# A minibinder against a Pseudomonadota acyl dehydratase

Target sequence: MIDKKWIGHELAATTMTLERGRLCAFARTIGETDPLYTDLAAAQGAGFCDVLVPPTFLFGAELDAGTVDSMLADLEIPIEKILHGEQHFTYHKPVCAGETVTVKSRIADIFDKKNGALEFLVKTSQVHNDKNELVAELRTVLVVRN

Starting binder: MKIIIDVKYIIDDGSDFVRVIVIVRREEDDEEEEILRKEFEVDKKLYKLYSLLIDDYYVNKKILKNR

This is the structural model for those sequences.
């Protein structure tokens, strides 16, 4: 059983520079064809400095930093028990290639169902741009099958 | 104005598929409008072959191809 003392624990903050080539490769992989995500001239013509970040990319960036792996290791949760139950994004502002974002995450909740057969780990994250503006909020619900 | 994306994965031990529900809403001045709703299934073996990161990426790719 996951110790509920971890509720409120803040994970190490991470930063990522959002590189156009990587964002365009991600957009192609997920089949996104809107020029705002794939064509610099189109994005600039619409008033953005660069191509937009695809909406779900920020979750992947968090995991690339190894933050989730470190969290699971600290909580002593084998990754093979983890299922991704829910993923929520709230975008307040668009994010573009060339920006650097800071992601600050915390364990927001830990609870169980079916007498501990299923445990739920809720992680929330706030994403700020390099002007320290809140651009997105993420909520991840992981299910631990015991 | 906010854009809200909710993704839910429904995993049934008796099924070979994971059901994915995606809802996109727009919120402005405390009013919400649902602008997209899709439900589809992903092969459970494919879902399990990826890390948590890759599962999210693949699900997003599946959603876009079903548009």

Every structure and outcome here is a computed prediction, untested by experiment.

## The binder's first strand and second helix

The first candidate, Y9->L, ranks lower than the starting design. The binder's Y9 lies against target H84 and G85 and pairs with G85 through the backbone. With leucine, no reliable pose emerges, which suggests that a flat ring suits the surface beside this glycine better than a branched chain.

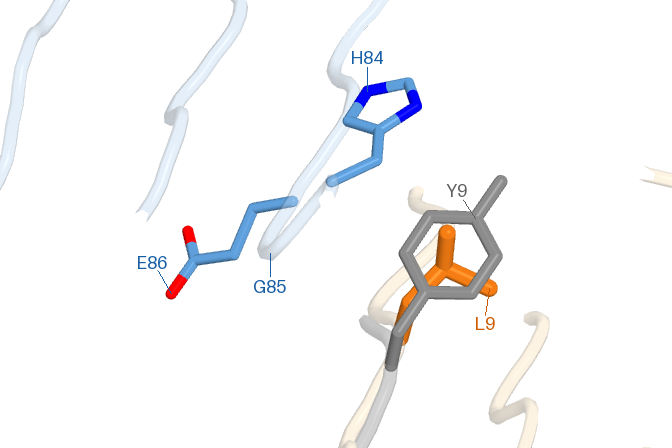
Y9->L overlaid on the earlier pose near target H84, G85 and E86, with the old side chain gray, the new one orange and target residues blue. Throughout, dashed lines are the polar contacts of just the one model drawn; the text goes by what most predictions agree on, which may be fewer bonds.

L52->F leaves the ranking essentially unchanged and is not kept. In the binder's second helix, leucine touches target F59 and L63, while phenylalanine touches only F59. This hydrophobic patch seems to accept either.

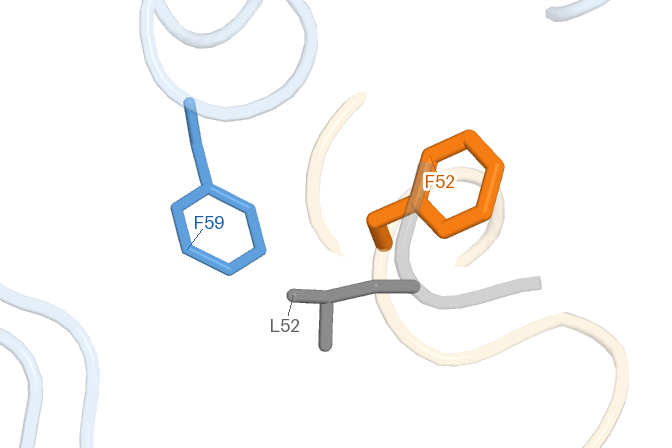
L52->F beside target F59.

L52->F/D56->L/K65->L ranks higher and becomes the running best. Binder position 56, previously without a stable contact, now rests against target F26 and T56 and makes a backbone hydrogen bond to T56. Binder F52 meets target L63, binder D55 gains a hydrogen bond to target H84 and contact with Q87, and binder L65 stays off the interface. Replacing a charge with leucine beside an aromatic ring is a plausible cause, but the candidate does not isolate it.

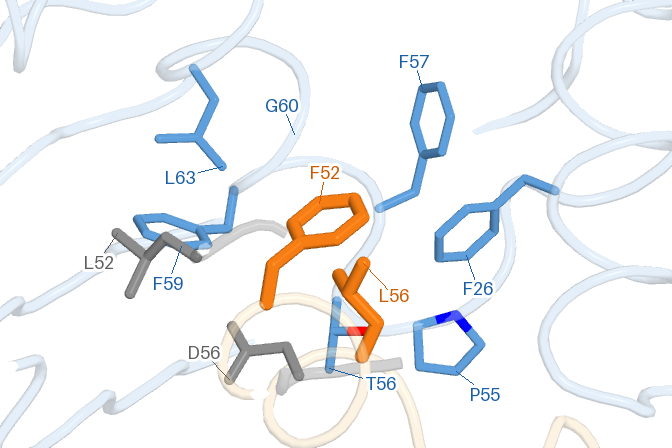
D56->L and L52->F near target F26, T56, F59 and L63.

## Around target L83 and H84

Y47->T is expected to reduce affinity sharply. From the binder's first helix, Y47 covers target L83 and H84 and hydrogen-bonds to the H84 backbone. Threonine also carries a hydroxyl but is probably too short to do either job, and the complex has no dependable pose.

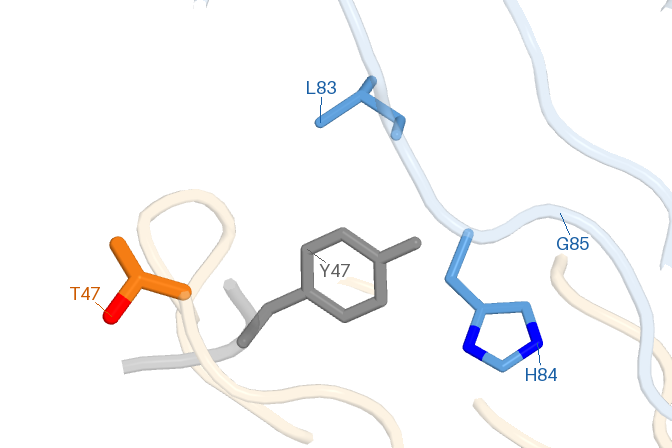
Y47->T overlaid on the earlier pose near target L83, H84 and G85.

Y47->L/F52->W/K62->G also ranks far lower, with its placement uncertain. Leucine cannot supply the hydroxyl of binder Y47, tryptophan adds bulk where binder F52 meets target L63, and glycine may loosen the binder's third helix. Any of these could contribute.

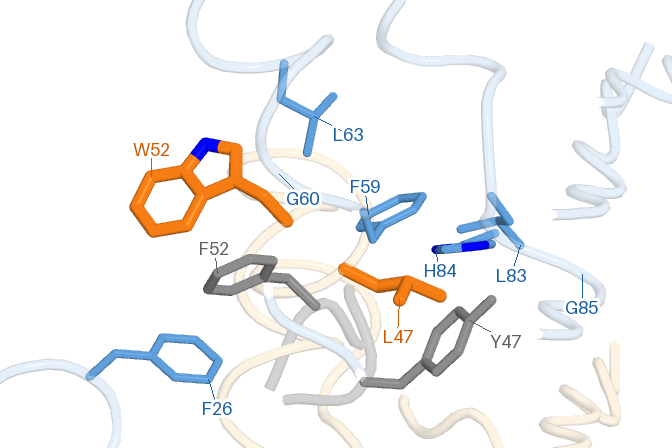
F52->W and Y47->L near target F59, L63, L83 and H84.

With Y47->T/L65->W, the design ranks lower and again lacks a trustworthy pose. Binder L65 has no lasting target contact to lose, and placing tryptophan there does not make up for the missing tyrosine.

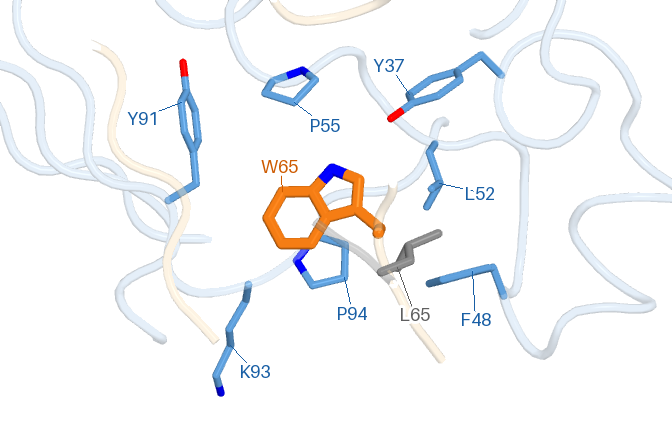
L65->W near target P55, Y91 and P94.

A large drop in rank follows I3->W/Y47->L. The binder's I3 pairs with target Y91 through backbone atoms, so a larger side chain has no obvious contact to improve. With no reliable pose and binder Y47 replaced too, the cost of the tryptophan itself is unknown.

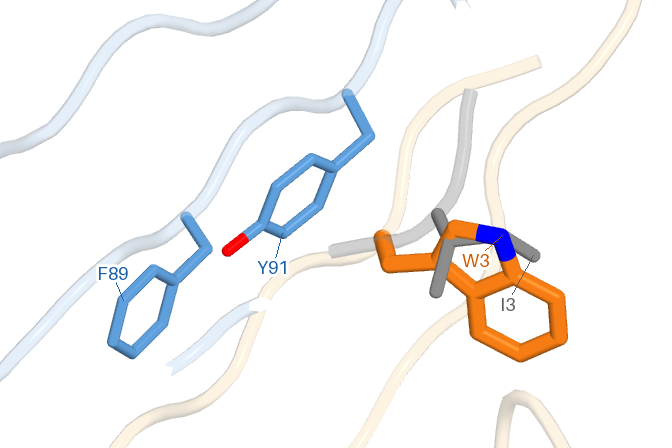
I3->W near target F89 and Y91.

## The paired strands and the helices beside them

I5->K/L56->I/V59->A ranks far lower, and the binder cannot be placed with confidence. Its I5 pairs with the target F89 backbone and nestles against F89 and Y91, an unpromising setting for a charge. Beta-branched isoleucine may also disturb the binder's helix near target F26, while binder V59 has no regular target partner.

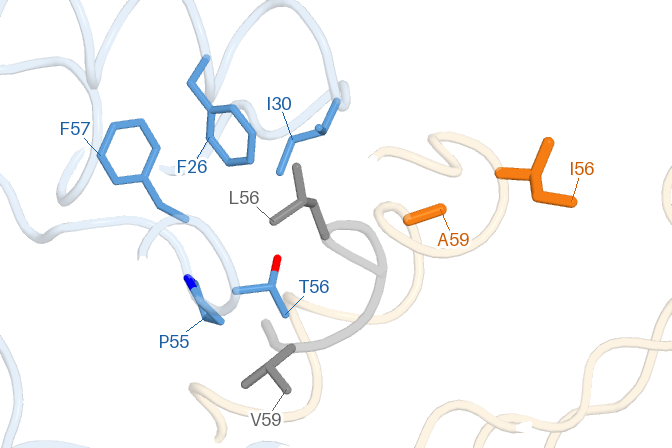
L56->I and V59->A overlaid on the earlier pose near target F26, P55 and T56.

Y9->F/L65->N is expected to reduce affinity. Binder F9 retains the contacts with target H84 and G85, and position 65 remains off the interface. The pose shifts, however, and binder D55 loses target H84 and Q87, so keeping local contacts does not guarantee keeping distant ones.

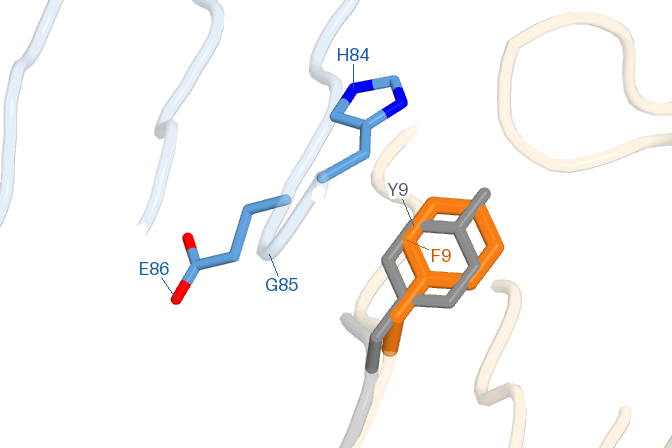
Y9->F beside target H84, G85 and E86.

Y9->F/D55->E likewise ranks lower. The ring again holds its contacts, but binder E55 only grazes target F59, giving up the aspartate's hydrogen bond to H84 and its contact with Q87. Binder F52 also leaves target L63. The longer acid may fit poorly, although both Y9->F candidates also lack the tyrosine hydroxyl.

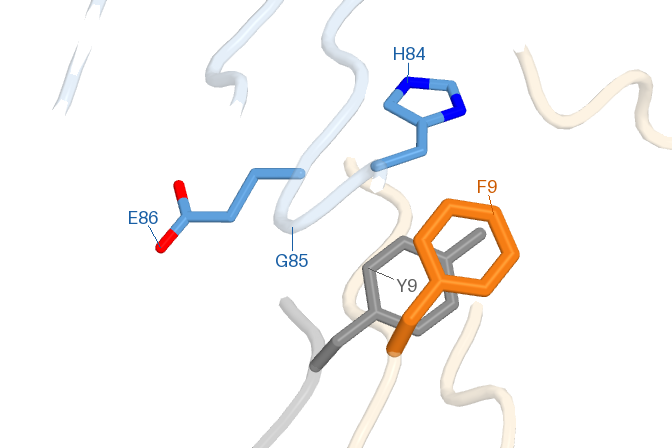
Y9->F with target H84, G85 and E86.

I5->L ranks lower and yields no settled pose. Leucine matches isoleucine in size and hydrophobicity, so shape probably matters here. Beta branching favors a strand and may fit the binder more closely against target F89 and Y91.

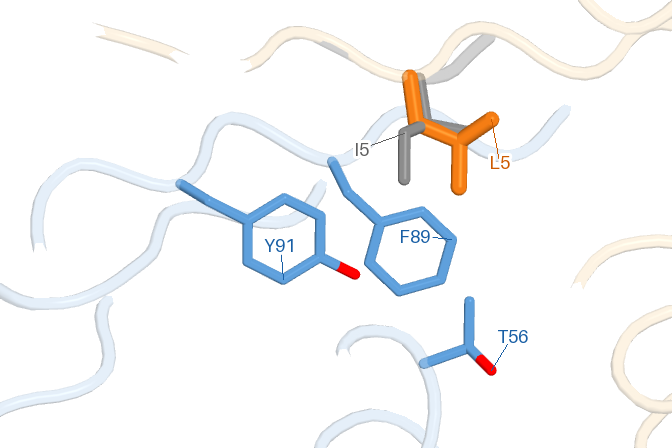
I5->L near target T56, F89 and Y91.

Predicted affinity is reduced by I3->V/Y47->K/L56->E, with the binding mode unresolved. Valine should preserve the binder's strand beside target Y91. The other mutations put charges where binder Y47 covers target L83 and binder L56 meets target F26, making them the likelier causes.

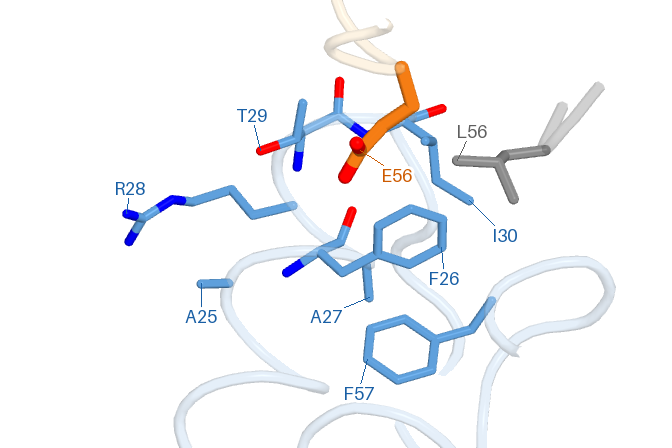
L56->E overlaid on the earlier pose near target F26, T29 and I30.

I5->M/Y47->I/V59->Q ranks far lower, again without a credible pose. The binder loses both its beta-branched residue at target F89 and its tyrosine at target H84, alongside a change at the noncontacting position 59. Hydrophobicity alone appears insufficient, though the effects cannot be separated.

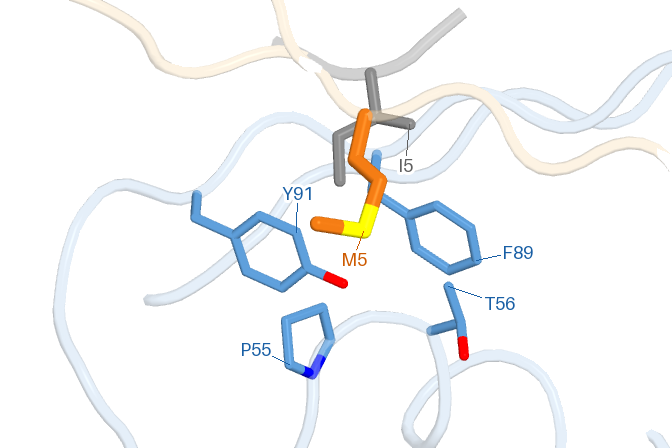
I5->M near target P55, F89 and Y91.

For S51->A/L56->N/L64->I, the ranking is lower and the pose uncertain. Binder S51 only brushes target H84, and binder L64 makes no consistent contact. The clearest chemical change is polar asparagine replacing leucine against target F26, but its share of the loss is unknown.

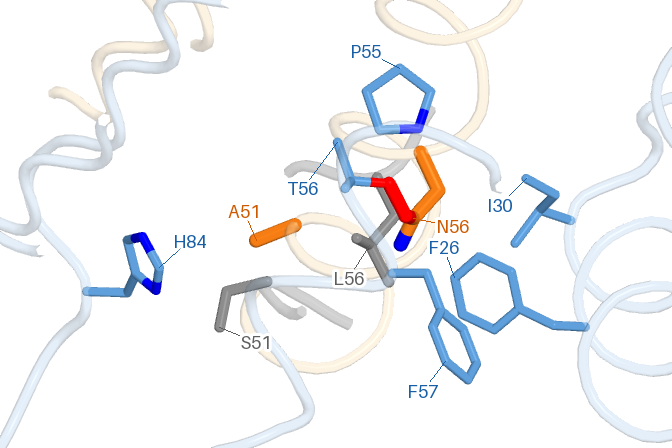
L56->N and S51->A near target F26, T56 and H84.

K2->L/F52->V is expected to reduce affinity substantially and gives no reliable pose. Binder K2 lies along target T90 and H92, polar neighbors that may suit lysine better than leucine. At binder position 52, valine is shorter and less helix-friendly than leucine or phenylalanine, and may fail to reach target L63.

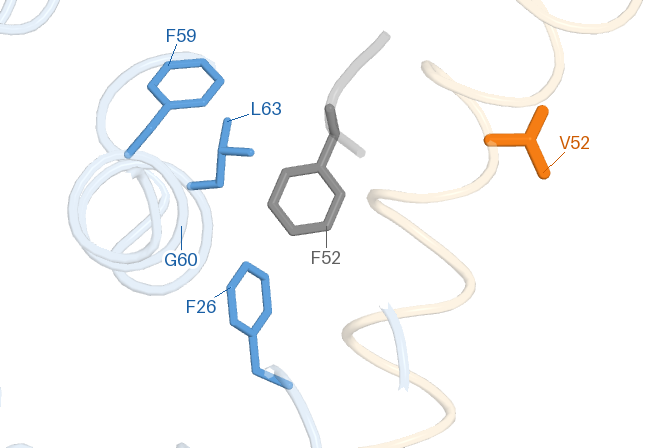
F52->V overlaid on the earlier pose near target F59 and L63.

## The margins of the interface

I4->K ranks far higher and becomes the running best. Either side chain makes only glancing contact with target F89 and T90, so the changes appear elsewhere. Binder I5 and I63 gain target P55, binder F52 gains target H84, and binder K8 loses target E86. Lysine may suit a partly exposed strand position and help the binder settle, but its own contacts do not explain the gain.

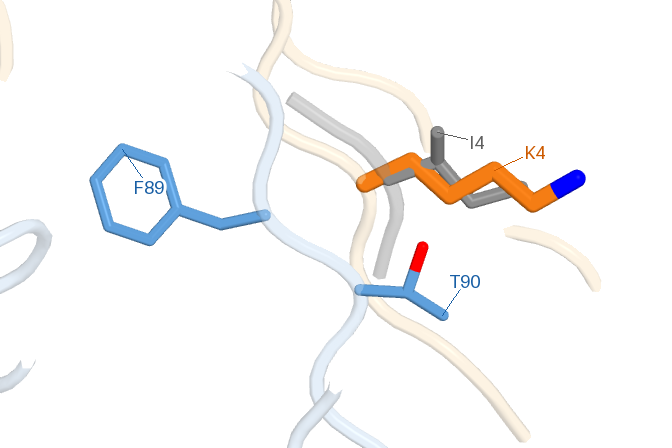
I4->K beside target F89 and T90.

I11->Y/E31->K/K62->G ranks lower. In a binder loop, Y11 keeps the contact with target L83 and adds a hydrogen bond to the H84 backbone, while binder Y47 loses both of those interactions. The tyrosines may compete for one site. Binder I5 also loses target P55, although binder L56 and L64 gain contact with target T56 and D34, respectively. Binder positions 31 and 62 stay off the interface but could affect the fold.

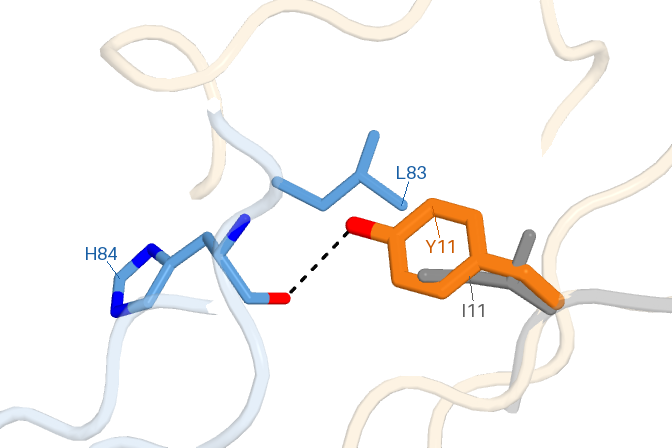
I11->Y beside target L83 and H84.

L49->E/S51->M is expected to enhance affinity and is kept. Binder position 49 has no stable target contact before or after, M51 skims target H84 much as serine does, and binder D55 stops packing against H84. These contacts do not account for the improvement. Glutamate may simply suit an exposed helix position better than leucine.

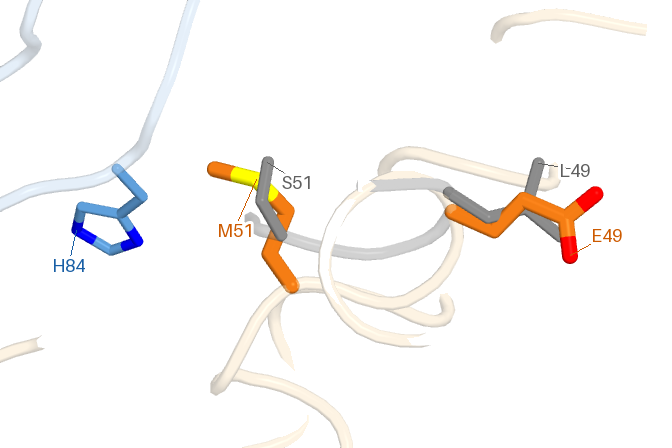
S51->M and L49->E with target H84.

## What the target wants from a binder

The best design carries I4->K/L49->E/S51->M/L52->F/D56->L/K65->L. It ranks far higher than the start, and its interface is predicted with confidence.

Final binder: MKIKIDVKYIIDDGSDFVRVIVIVRREEDDEEEEILRKEFEVDKKLYKEYMFLIDLYYVNKKILLNR

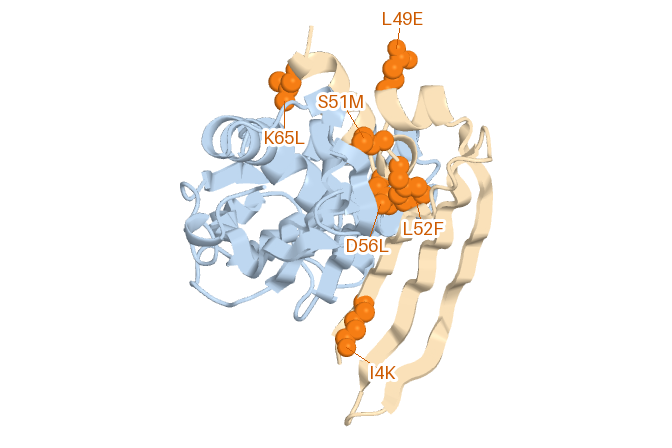
The final complex, with the target pale blue, the binder pale orange and side chains that differ from the start as orange spheres.

The predictions favor a binder strand that extends the target's sheet, with binder I3, I5, V7 and Y9 pairing through the backbone with target Y91, F89, Q87 and G85. Position 5 prefers isoleucine, which contacts target P55 and F89, and position 9 does best with tyrosine. Lysine is favored over isoleucine at position 4. Binder K2 against target T90 and H92, D6 hydrogen-bonded to target H88, and D13 in a salt bridge with target R145 all persist, although none is tested alone.

Beside the strand, the predictions favor tyrosine at binder position 47, reaching target L83 and the H84 backbone, with binder I11 also against L83. Binder L56 keeps a backbone hydrogen bond to target T56, while binder Y57 covers target F26 and T29. Leucine appears preferable at 56, though the evidence comes only from combined mutations, and position 52 accepts leucine or phenylalanine.

The predictions argue against replacing binder Y47 or I5, even with similar residues, and against an aliphatic side chain at position 9. More tentatively, they disfavor polar residues at 56 and a second tyrosine competing for the target's H84 backbone.